A glutamate sits beside a lysine on a helix of the target, UniProt P78833, placing opposite charges side by side. The binder is an antibody Fv, and its heavy and light chains are each numbered sequentially. All structures and outcomes here are computed predictions, and none is measured in an experiment.

Target sequence: MSFPASTHVYIAKIIGKKGEGDKILDLLSKVNEHVLKSEPFTKTYYFARDAKNPDYIFGLELYDSKEVLENSHKTSNPFLAFANYLTSTHAPLAEPLQLLNFKVVDGHLDKDNLGPDAKDYVLYTEYTGDSATLKQQLTVNPKADTSLIIHSLDDPSLYAVVTRYSKSGIEPGPAEISGATSVSQQVIYSGVGFLNRP

Starting design: VH: QVQLQQWGAGLLKPSETLSLTCAVYGGSFSDYYWSWIRQPPGKGLEWIGEIYHSGSEDYNPSLKSRVTISVETSKNQFSLKLSSVTAADTAVYYCARERYSYGYLDYWGRGTLVTVSS VL: DIEMTQSPDSLAVSLGERATINCRSSQSVLYSSNNKNWLAWYQQNPGQPPKLLIYWASTRESGVPDRFSGSGSGTDFTLTISSLQAEDVAVYYCQQYYSTPYTFGQGTKVEIK

Structure prediction before any mutation:
Amino acid sequence: MSFPASTHVYIAKIIGKKGEGDKILDLLSKVNEHVLKSEPFTKTYYFARDAKNPDYIFGLELYDSKEVLENSHKTSNPFLAFANYLTSTHAPLAEPLQLLNFKVVDGHLDKDNLGPDAKDYVLYTEYTGDSATLKQQLTVNPKADTSLIIHSLDDPSLYAVVTRYSKSGIEPGPAEISGATSVSQQVIYSGVGFLNRP
Amino acid sequence: QVQLQQWGAGLLKPSETLSLTCAVYGGSFSDYYWSWIRQPPGKGLEWIGEIYHSGSEDYNPSLKSRVTISVETSKNQFSLKLSSVTAADTAVYYCARERYSYGYLDYWGRGTLVTVSS
Amino acid sequence: DIEMTQSPDSLAVSLGERATINCRSSQSVLYSSNNKNWLAWYQQNPGQPPKLLIYWASTRESGVPDRFSGSGSGTDFTLTISSLQAEDVAVYYCQQYYSTPYTFGQGTKVEIK
């Protein structure tokens, strides 16, 4: 699969207070239903839990363009309900919402739309280092169901990799590469949404 | 190996403030919630409250008006203050680690007996 | 608050025989989105802090002997010691961690008959 040059990627880091992860995911599942039905230019809309902290919600969103995000997604009623919950006086977040902007460097998404299973996982890895070196060293994993390499629009030294394994016996490769000065890795599962639009 | 060491005054007069500190060794401080639990002599366990390294806290409603839990992240420490103590606050006080954010307690301190005299 | 009730309050069992401890929650602790029961069991020897035995109702903590097993779902749970050993003489507590405040059962004292 090729990606339009205009493809806009969000990584969302939603760190809920203890016990909030389920409510956050429930609201996001309703957003996902709307996105799937009514927002055809959204290619990925996937939210899932961190393996160590179930109230930390990781999000991956791919839009054909930033205009898709601005003109349809942000104005939808399910999104507004979700956004209003996050900013309510209930104060469900332990830390401020983080929305990170990326562009696609290379990769592929799940063709079969297998969806997350309780035994499946997504590996999200951030690499910081020399931009040219990281671009050269980061490679797509052809054995993964999803292998996506993205580059930050806000921080030229930051790359990230999203990898999904749906089959037993496929182990994540080493997280570290020689060109990185910093590596941060997160194991994620129990998600809602879709990695590739059906 | 994760270890929790706790200390503080063990004998108090009524109306004083209970103050205990717990230091965490041999593991991550930032990946976990940290709890205080108490046990009156010969009785069961009562969860007092918890804190995350960010300062996010939650308390047992039964104690909320008198309790403060705080964190000193640079020292890998968290502390308990319970104001206006009475004889009913006599108990062994434990610090403990919650496994990540799940709420079950996988490592416990040795306990500190706090006695409130009459 | 979710109230946790254990039965019996005390239990005398011969060495090598089965000990069974029951725990009931006032509300379900089964979380439908991950299909897990948010229930733990602890062992407390005299003069010592509690020690985690079981979490997620049935998952044994590392280093806990195979004779300890947990079962049940929703509101009704059981800790079983299949063949009681001398070192198993202790007080046992169940705990819900479904919602704050986290609450414990009143405890069950297990003794050698």
């Amino acid at each position: 699969m090729s990606f339009p040059a205009s493809t806009h990627v969000y990584i969302a880091k939603i760190i809920g207070k203890k016990g909030e992860g389920d409510k956050i995911l429930d609201l996001l599942s309703k957003v996902n239903e709307h996105v799937l039905k009514s927002e055809p230019f959204t290619k990925t809309y996937y939210f899932a839990r961190d393996a160590k902290n179930p109230d930390y919600i990781f999000g991956l969103e791919l839009y054909d363009s930033k205009e898709v995000l601005e003109n349809s997604h942000k104005t939808s009623n399910p999104f507004l309900a979700f956004a209003n919950y996050l900013t309510s006086t209930h104060a469900p977040l332990a830390e401020p919402l983080q929305l990170l902007n990326f562009k696609v460097v290379d990769g592929h998404l799940d063709k079969d739309n297998l969806g997350p299973d309780a035994k499946d996982y997504v590996l999200y890895t951030e690499y910081t280092g020399d931009s040219a070196t990281l671009k050269q060293q980061l490679t797509v994993n052809p054995k993964a169901d999803t292998s996506l390499i993205i580059h930050s629009l806000d921080d030229p030294s930051l790359y990230a990799v999203v990898t999904r394994y749906s089959k037993s016996g496929i182990e994540p490769g080493p997280a570290e590469i020689s060109g990185a000065t910093s590596v941060s890795q997160q194991v994620i599962y129990s998600g809602v949404g879709f990695l590739n639009r059906p | 190996q994760v270890q929790l060491q706790q200390w503080g005054a063990g004998l108090l007069k009524p109306s004083e403030t209970l103050s205990l500190t717990c230091a965490v060794y041999g593991g991550s401080f930032s990946d976990y919630y940290w709890s205080w639990i108490r046990q009156p002599p010969g009785k069961g366990l009562e969860w007092i409250g918890e804190i995350y390294h960010s300062g996010s806290e939650d308390y047992n409603p039964s104690l909320k008006s008198r309790v403060t839990i705080s964190v000193e992240t640079s020292k890998n420490q968290f502390s308990l203050k319970l104001s206006s103590v009475t004889a009913a606050d006599t108990a062994v006080y434990y610090c403990a680690r919650e496994r990540y954010s799940y709420g079950y307690l996988d490592y416990w301190g040795r306990g500190t007996l706090v006695t409130v005299s009459s | 608050d979710i109230e946790m009730t254990q039965s019996p309050d005390s239990l005398a069992v011969s060495l090598g025989e089965r000990a069974t401890i029951n725990c009931r929650s006032s509300q379900s602790v089964l979380y439908s989105s991950n299909n897990k029961n948010w229930l733990a069991w602890y062992q407390q020897n005299p003069g010592q802090p509690p020690k985690l035995l079981i979490y997620w109702a049935s998952t044994r903590e590392s280093g806990v002997p195979d004779r300890f097993s947990g079962s049940g779902s929703g509101t009704d749970f059981t800790l079983t010691i299949s063949s009681l050993q001398a070192e198993d003489v202790a007080v046992y507590y169940c705990q819900q961690y479904y919602s704050t405040p986290y609450t414990f059962g009143q405890g069950t004292k297990v003794e050698i008959k």

Each step makes substitutions in the reference, the best design so far. At first this is the starting design, which the model cannot place on the target with confidence.

What do heavy D31S, heavy S101D and light W38Y do together? Predicted binding stays just as poor, and the substitutions are dropped. They move a negative charge from CDR-H1 to CDR-H3 and shrink a CDR-L1 ring, but yield no reliable pose from which to read contacts.

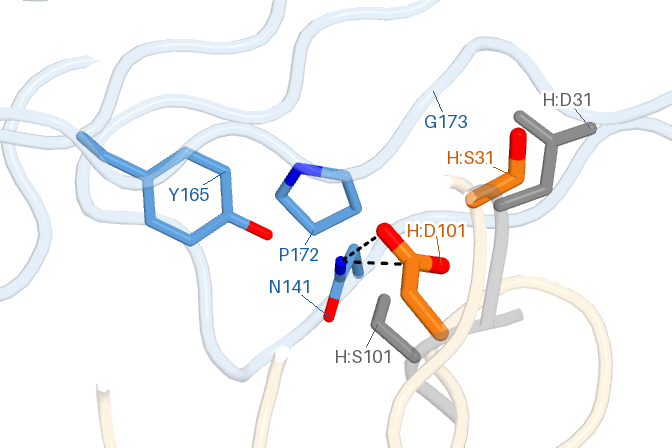
Heavy S101D and D31S, with the old binder laid onto the new pose, show old side chains in gray, new ones in orange and target Asn141, Tyr165, Pro172 and Gly173 in blue. These views use one predicted model apiece and draw its polar contacts as dashes; only those that persist from model to model count as bonds in the text.

How does heavy Y100W fare? The design is no more likely to bind, by the model. Its placement remains uncertain with the larger CDR-H3 ring, so tyrosine stays.

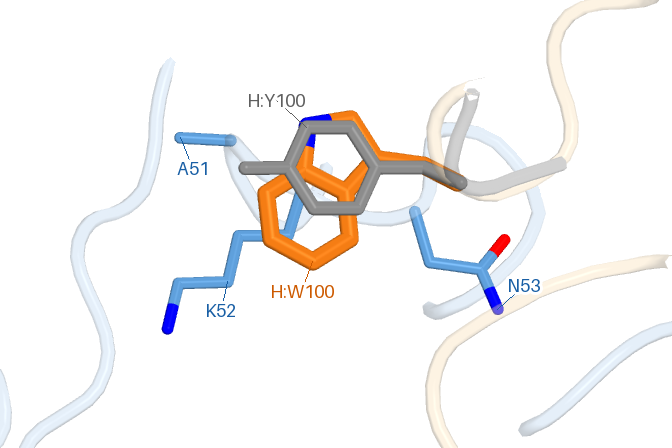
Heavy Y100W is shown with target Ala51, Lys52 and Asn53.

What follows from heavy S56Y, S101D and Y102W with light T100Y? Predicted binding is greatly improved, and this becomes the reference. A definite pose now appears. In CDR-H3, heavy Asp101 hydrogen-bonds to target Ser65 and the backbone of Lys66, while heavy Trp102 lies against target Asp64, Ser65, Glu67 and Val68 and hydrogen-bonds to Glu67. Heavy Tyr56 in CDR-H2 covers target Lys103, His151, Ser152 and Leu153, and light Tyr100 in CDR-L3 meets target Ala5.

Larger rings plausibly bury more surface, and aspartate suits the exposed backbone amides at the start of a helix. No substitution can take sole credit, and S101D was not enough in the first step.

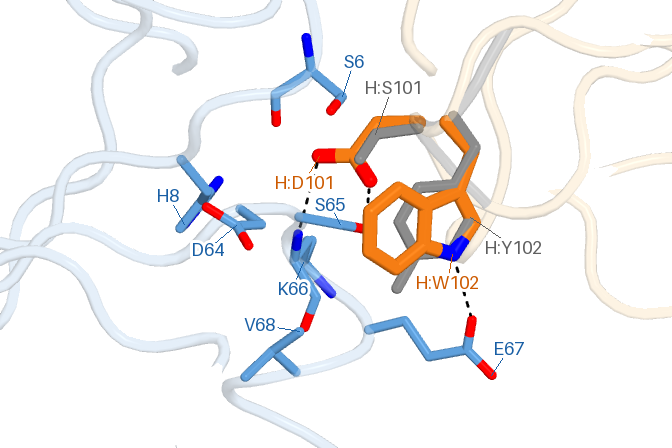
Heavy S101D and Y102W, with the old binder laid onto the new pose, appear with target Asp64, Ser65, Lys66, Glu67 and Val68.

What about heavy Y52R and W102N with light Y98W? They are predicted to diminish binding sharply and are discarded. In the reference, heavy Tyr52 rests on target Lys66 and Leu153, heavy Trp102 covers the start of the helix, and light Tyr98 contacts target Met1, Pro4 and Ala5. The variant has no dependable pose. Replacing two rings with polar side chains may cost packing, and the bulkier light Trp98 may fit poorly, but these effects cannot be separated.

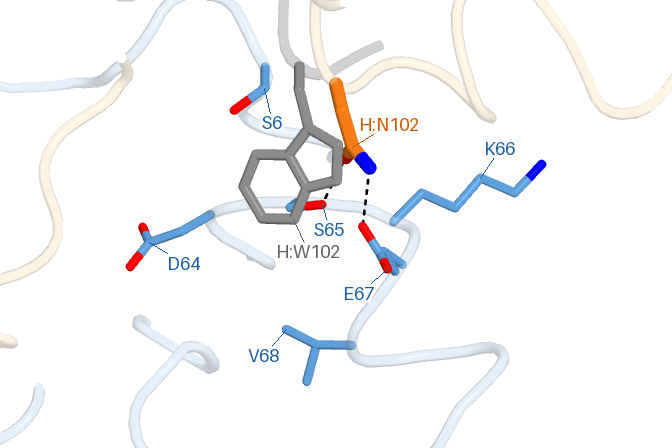
Heavy W102N is shown with target Ser6 and Asp64 through Val68.

How does the design respond to heavy D31S, E57T and D58N with light W38Y? Predicted binding is slightly improved, and all four are carried forward. Light Tyr38 keeps the tryptophan's contact with target Pro4 but loses Ser6. Heavy position 31 still only grazes target Lys66, and heavy 57 and 58 make no lasting contact before or after.

Elsewhere, target Lys103 gains a salt bridge with heavy Asp101 and packing from heavy Tyr33, and light Ser33 gains a backbone hydrogen bond to target Lys43. Heavy Trp102 loses packing against target Glu67, as does light Tyr31 against target Asp64. The benefit may be indirect, perhaps from shedding three negative charges.

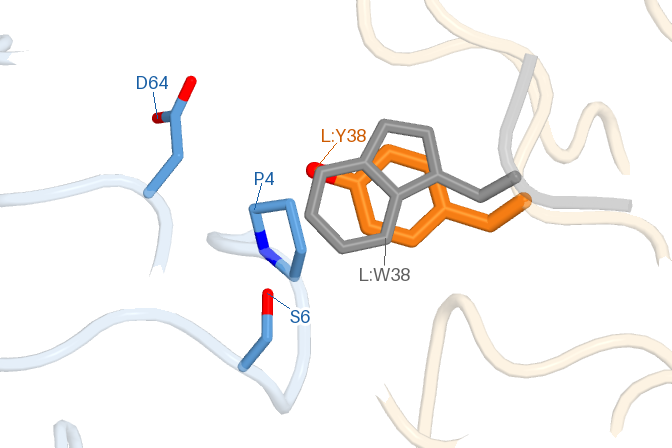
Light W38Y appears with target Pro4, Ser6 and Asp64.

What happens with heavy S31D and K64Q? Predicted binding is essentially unchanged, and the reference stands. Either residue at heavy 31 just brushes target Lys66. Glutamine at framework position 64 removes a positive charge near target Lys135, but any relief may be offset by the loss of heavy Asp101's salt bridge.

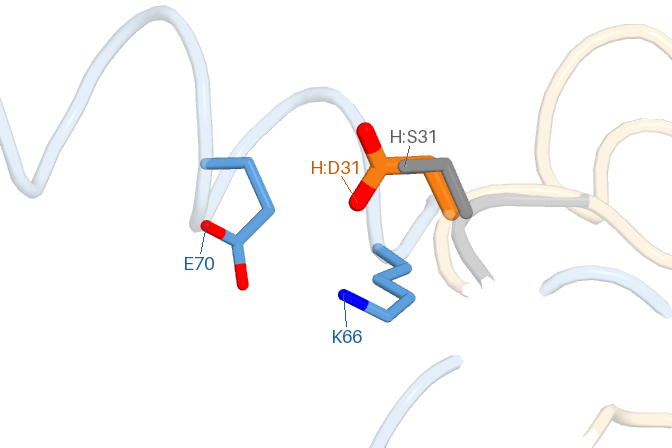
Heavy S31D is drawn with target Lys66 and Glu70.

And if heavy N58Y accompanies heavy S31D and K64Q? The design is about as likely to bind, by the model, and is set aside. None of the new side chains holds a contact, so the added CDR-H2 ring seems to bury little. Light Tyr98 gains packing with target Phe3, while heavy Arg99 loses its salt bridge to target Glu67.

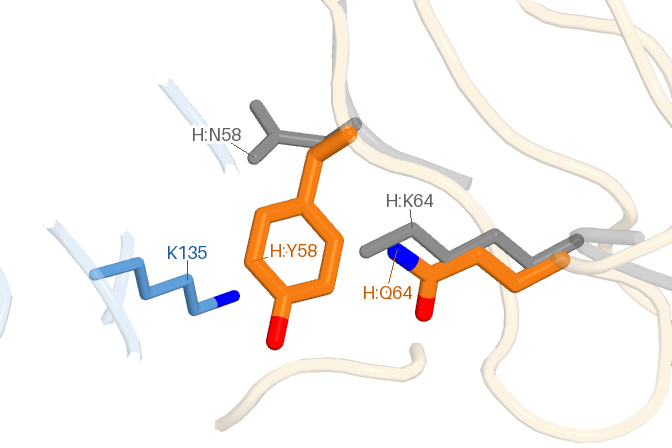
Heavy K64Q and N58Y are shown with target Lys135.

What does light S33W do in CDR-L1? Predicted binding stays about level, so serine remains. Its hydrogen bonds to target Lys43 give way to tryptophan packing against target Met1, Lys43, Asn196 and Arg197. The broader contact apparently only makes up for what is lost.

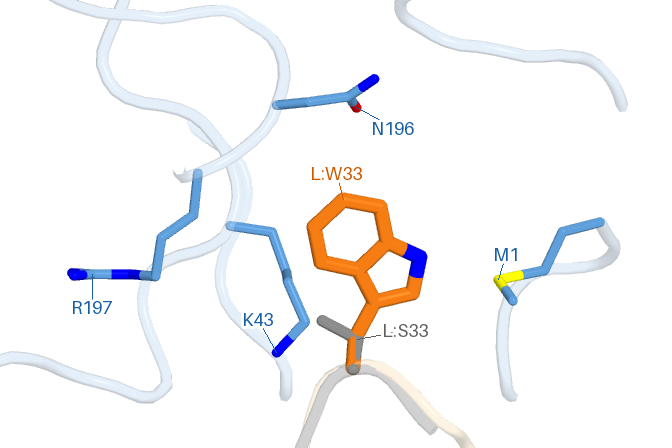
Light S33W appears with target Met1, Lys43, Asn196 and Arg197.

How do heavy Y33F and K64Q fare with light Y102W? Predicted binding is greatly reduced, and the reference is kept. Beforehand, heavy Tyr33 lies against target Lys103 and light Tyr102 against target Ala5. Afterwards the binder cannot be placed reliably, so no contacts reveal whether the missing hydroxyl, the lost charge or the larger ring matters.

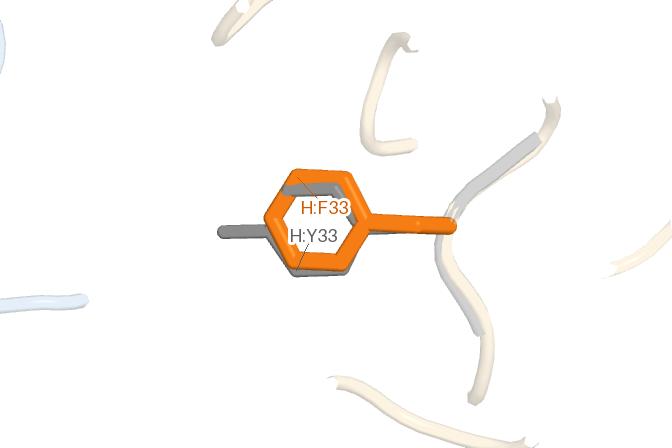
Heavy Y33F is shown with the old binder laid onto the new pose and no target residue near enough to draw.

How do heavy S31D and Y33F fare with light Y102W? They are predicted to boost binding, and all three enter the reference. Light Trp102 keeps the contact with target Ala5, perhaps covering it more fully. Heavy Phe33 leaves target Lys103 and skims Leu153, while heavy Asp31 has no stable partner.

The previous step shares both aromatic substitutions, yet its K64Q is tolerated in other combinations. The contacts do not explain the contrast.

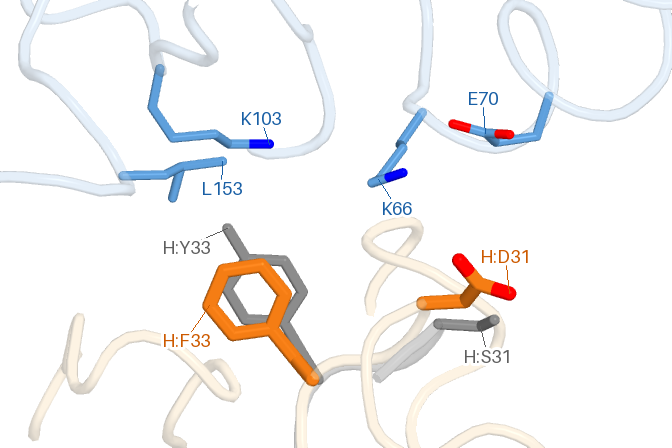
Heavy Y33F and S31D are drawn with target Lys66, Glu70, Lys103 and Leu153.

What comes of heavy N58Y and K64Q with light S99T? Predicted binding hardly moves, and none is kept. Heavy Tyr58 only just reaches target Lys103, heavy 64 is out of contact either way, and light Thr99 brushes target Ala5 as serine does. Heavy Tyr56 gains a hydrogen bond to target His151 while light Ser33 loses one to target Lys43, possibly an even trade.

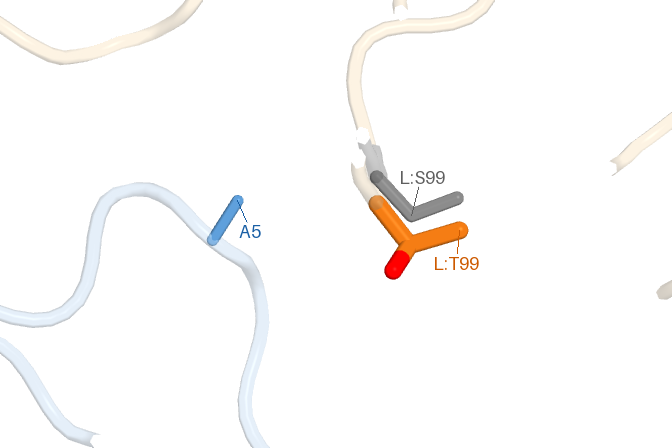
Light S99T is shown with target Ala5.

What do heavy N58Y and K64Q do by themselves? Predicted binding is again about unchanged, and the reference holds. Heavy Tyr58 grazes target Lys103, while heavy Tyr56 loses its packing there and gains the bond to target His151. The comparison suggests that light S99T matters little.

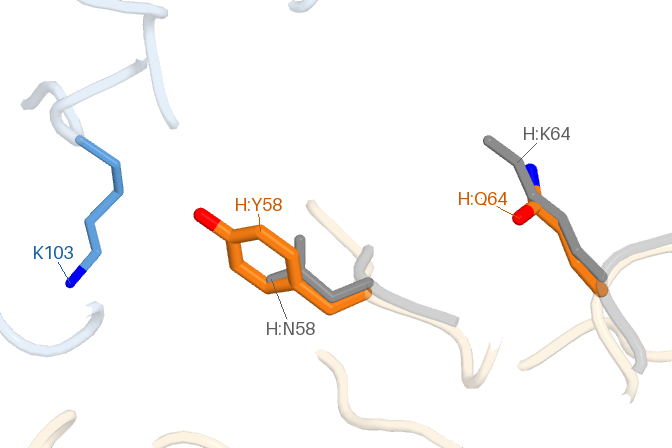
Heavy N58Y and K64Q appear with target Lys103.

What is the effect of heavy Y100H with light Y31F? By the model, binding is about as likely as before, and both tyrosines stay. Heavy His100 still lies against target Glu67 and hydrogen-bonds to it, replacing the tyrosine's bond to target Asn71. Light Phe31 retains target Pro4 and adds Lys43. Both positions seem to accept a different ring.

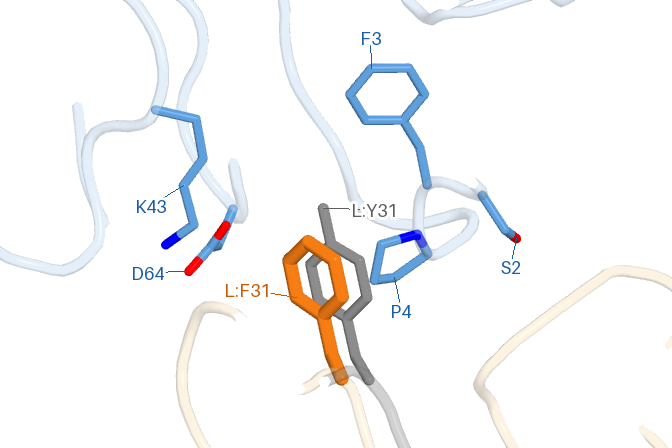
Light Y31F is drawn with target Ser2, Phe3, Pro4, Lys43 and Asp64.

Where do heavy H53D and N58D with light S99T lead? Predicted binding is much the same, so they are not adopted. Neither CDR-H2 position engages the target before or after, which may be why the added charges are tolerated. Light Thr99 keeps only a faint contact with target Ala5.

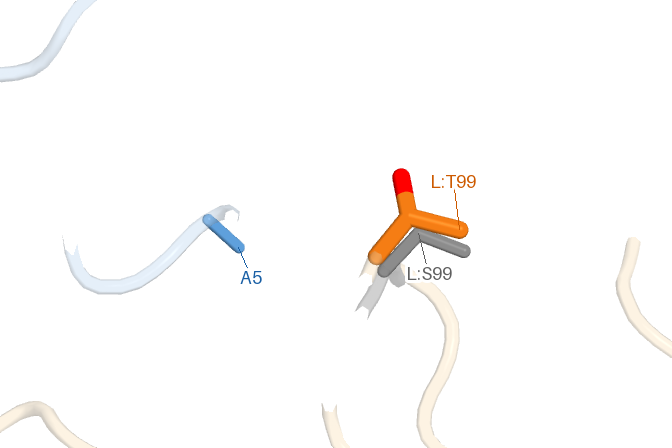
Light S99T appears beside target Ala5.

The best design comes from the tenth step and is far more likely to bind than the start, by the model. It carries heavy Y33F, S56Y, E57T, D58N, S101D and Y102W, with light W38Y, T100Y and Y102W.

Final design: VH: QVQLQQWGAGLLKPSETLSLTCAVYGGSFSDYFWSWIRQPPGKGLEWIGEIYHSGYTNYNPSLKSRVTISVETSKNQFSLKLSSVTAADTAVYYCARERYDWGYLDYWGRGTLVTVSS VL: DIEMTQSPDSLAVSLGERATINCRSSQSVLYSSNNKNYLAWYQQNPGQPPKLLIYWASTRESGVPDRFSGSGSGTDFTLTISSLQAEDVAVYYCQQYYSYPWTFGQGTKVEIK

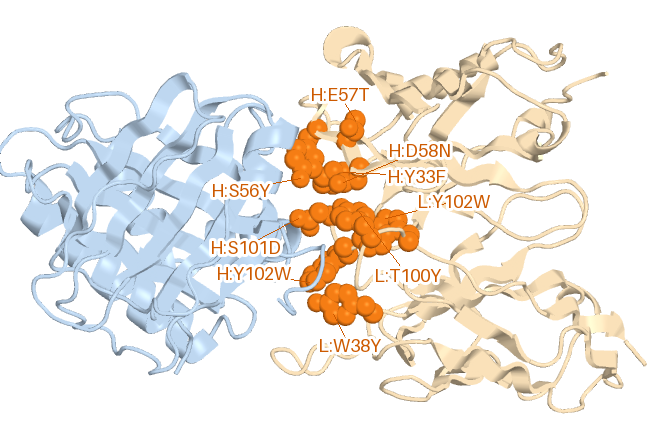
The whole final complex has the target in pale blue and the binder in pale orange, with side chains that differ from the start as orange spheres.

The predictions favor a CDR-H3 that grips the helix around target Glu67. Heavy Arg99 pairs with that glutamate, a ring able to hydrogen-bond at heavy 100 lies against it, and heavy Trp102 covers it and its neighbors. The acidic heavy Asp101 engages target Ser65, Lys66 and Lys103, while tyrosines at heavy 52 and 56 meet target Leu153. On the light chain, the predictions favor aromatics at 31, 38, 98, 100 and 102 around target Pro4 and Ala5, with polar Ser33 and Asn34 bonding to target Lys43 and Asp64.

Little is predicted to come from adding bulk or charge at peripheral positions such as heavy 53 and 58. The combinations to avoid are polar replacements for the heavy 52 and 102 rings together with light Y98W, and heavy Y33F and K64Q together with light Y102W while heavy 31 is serine.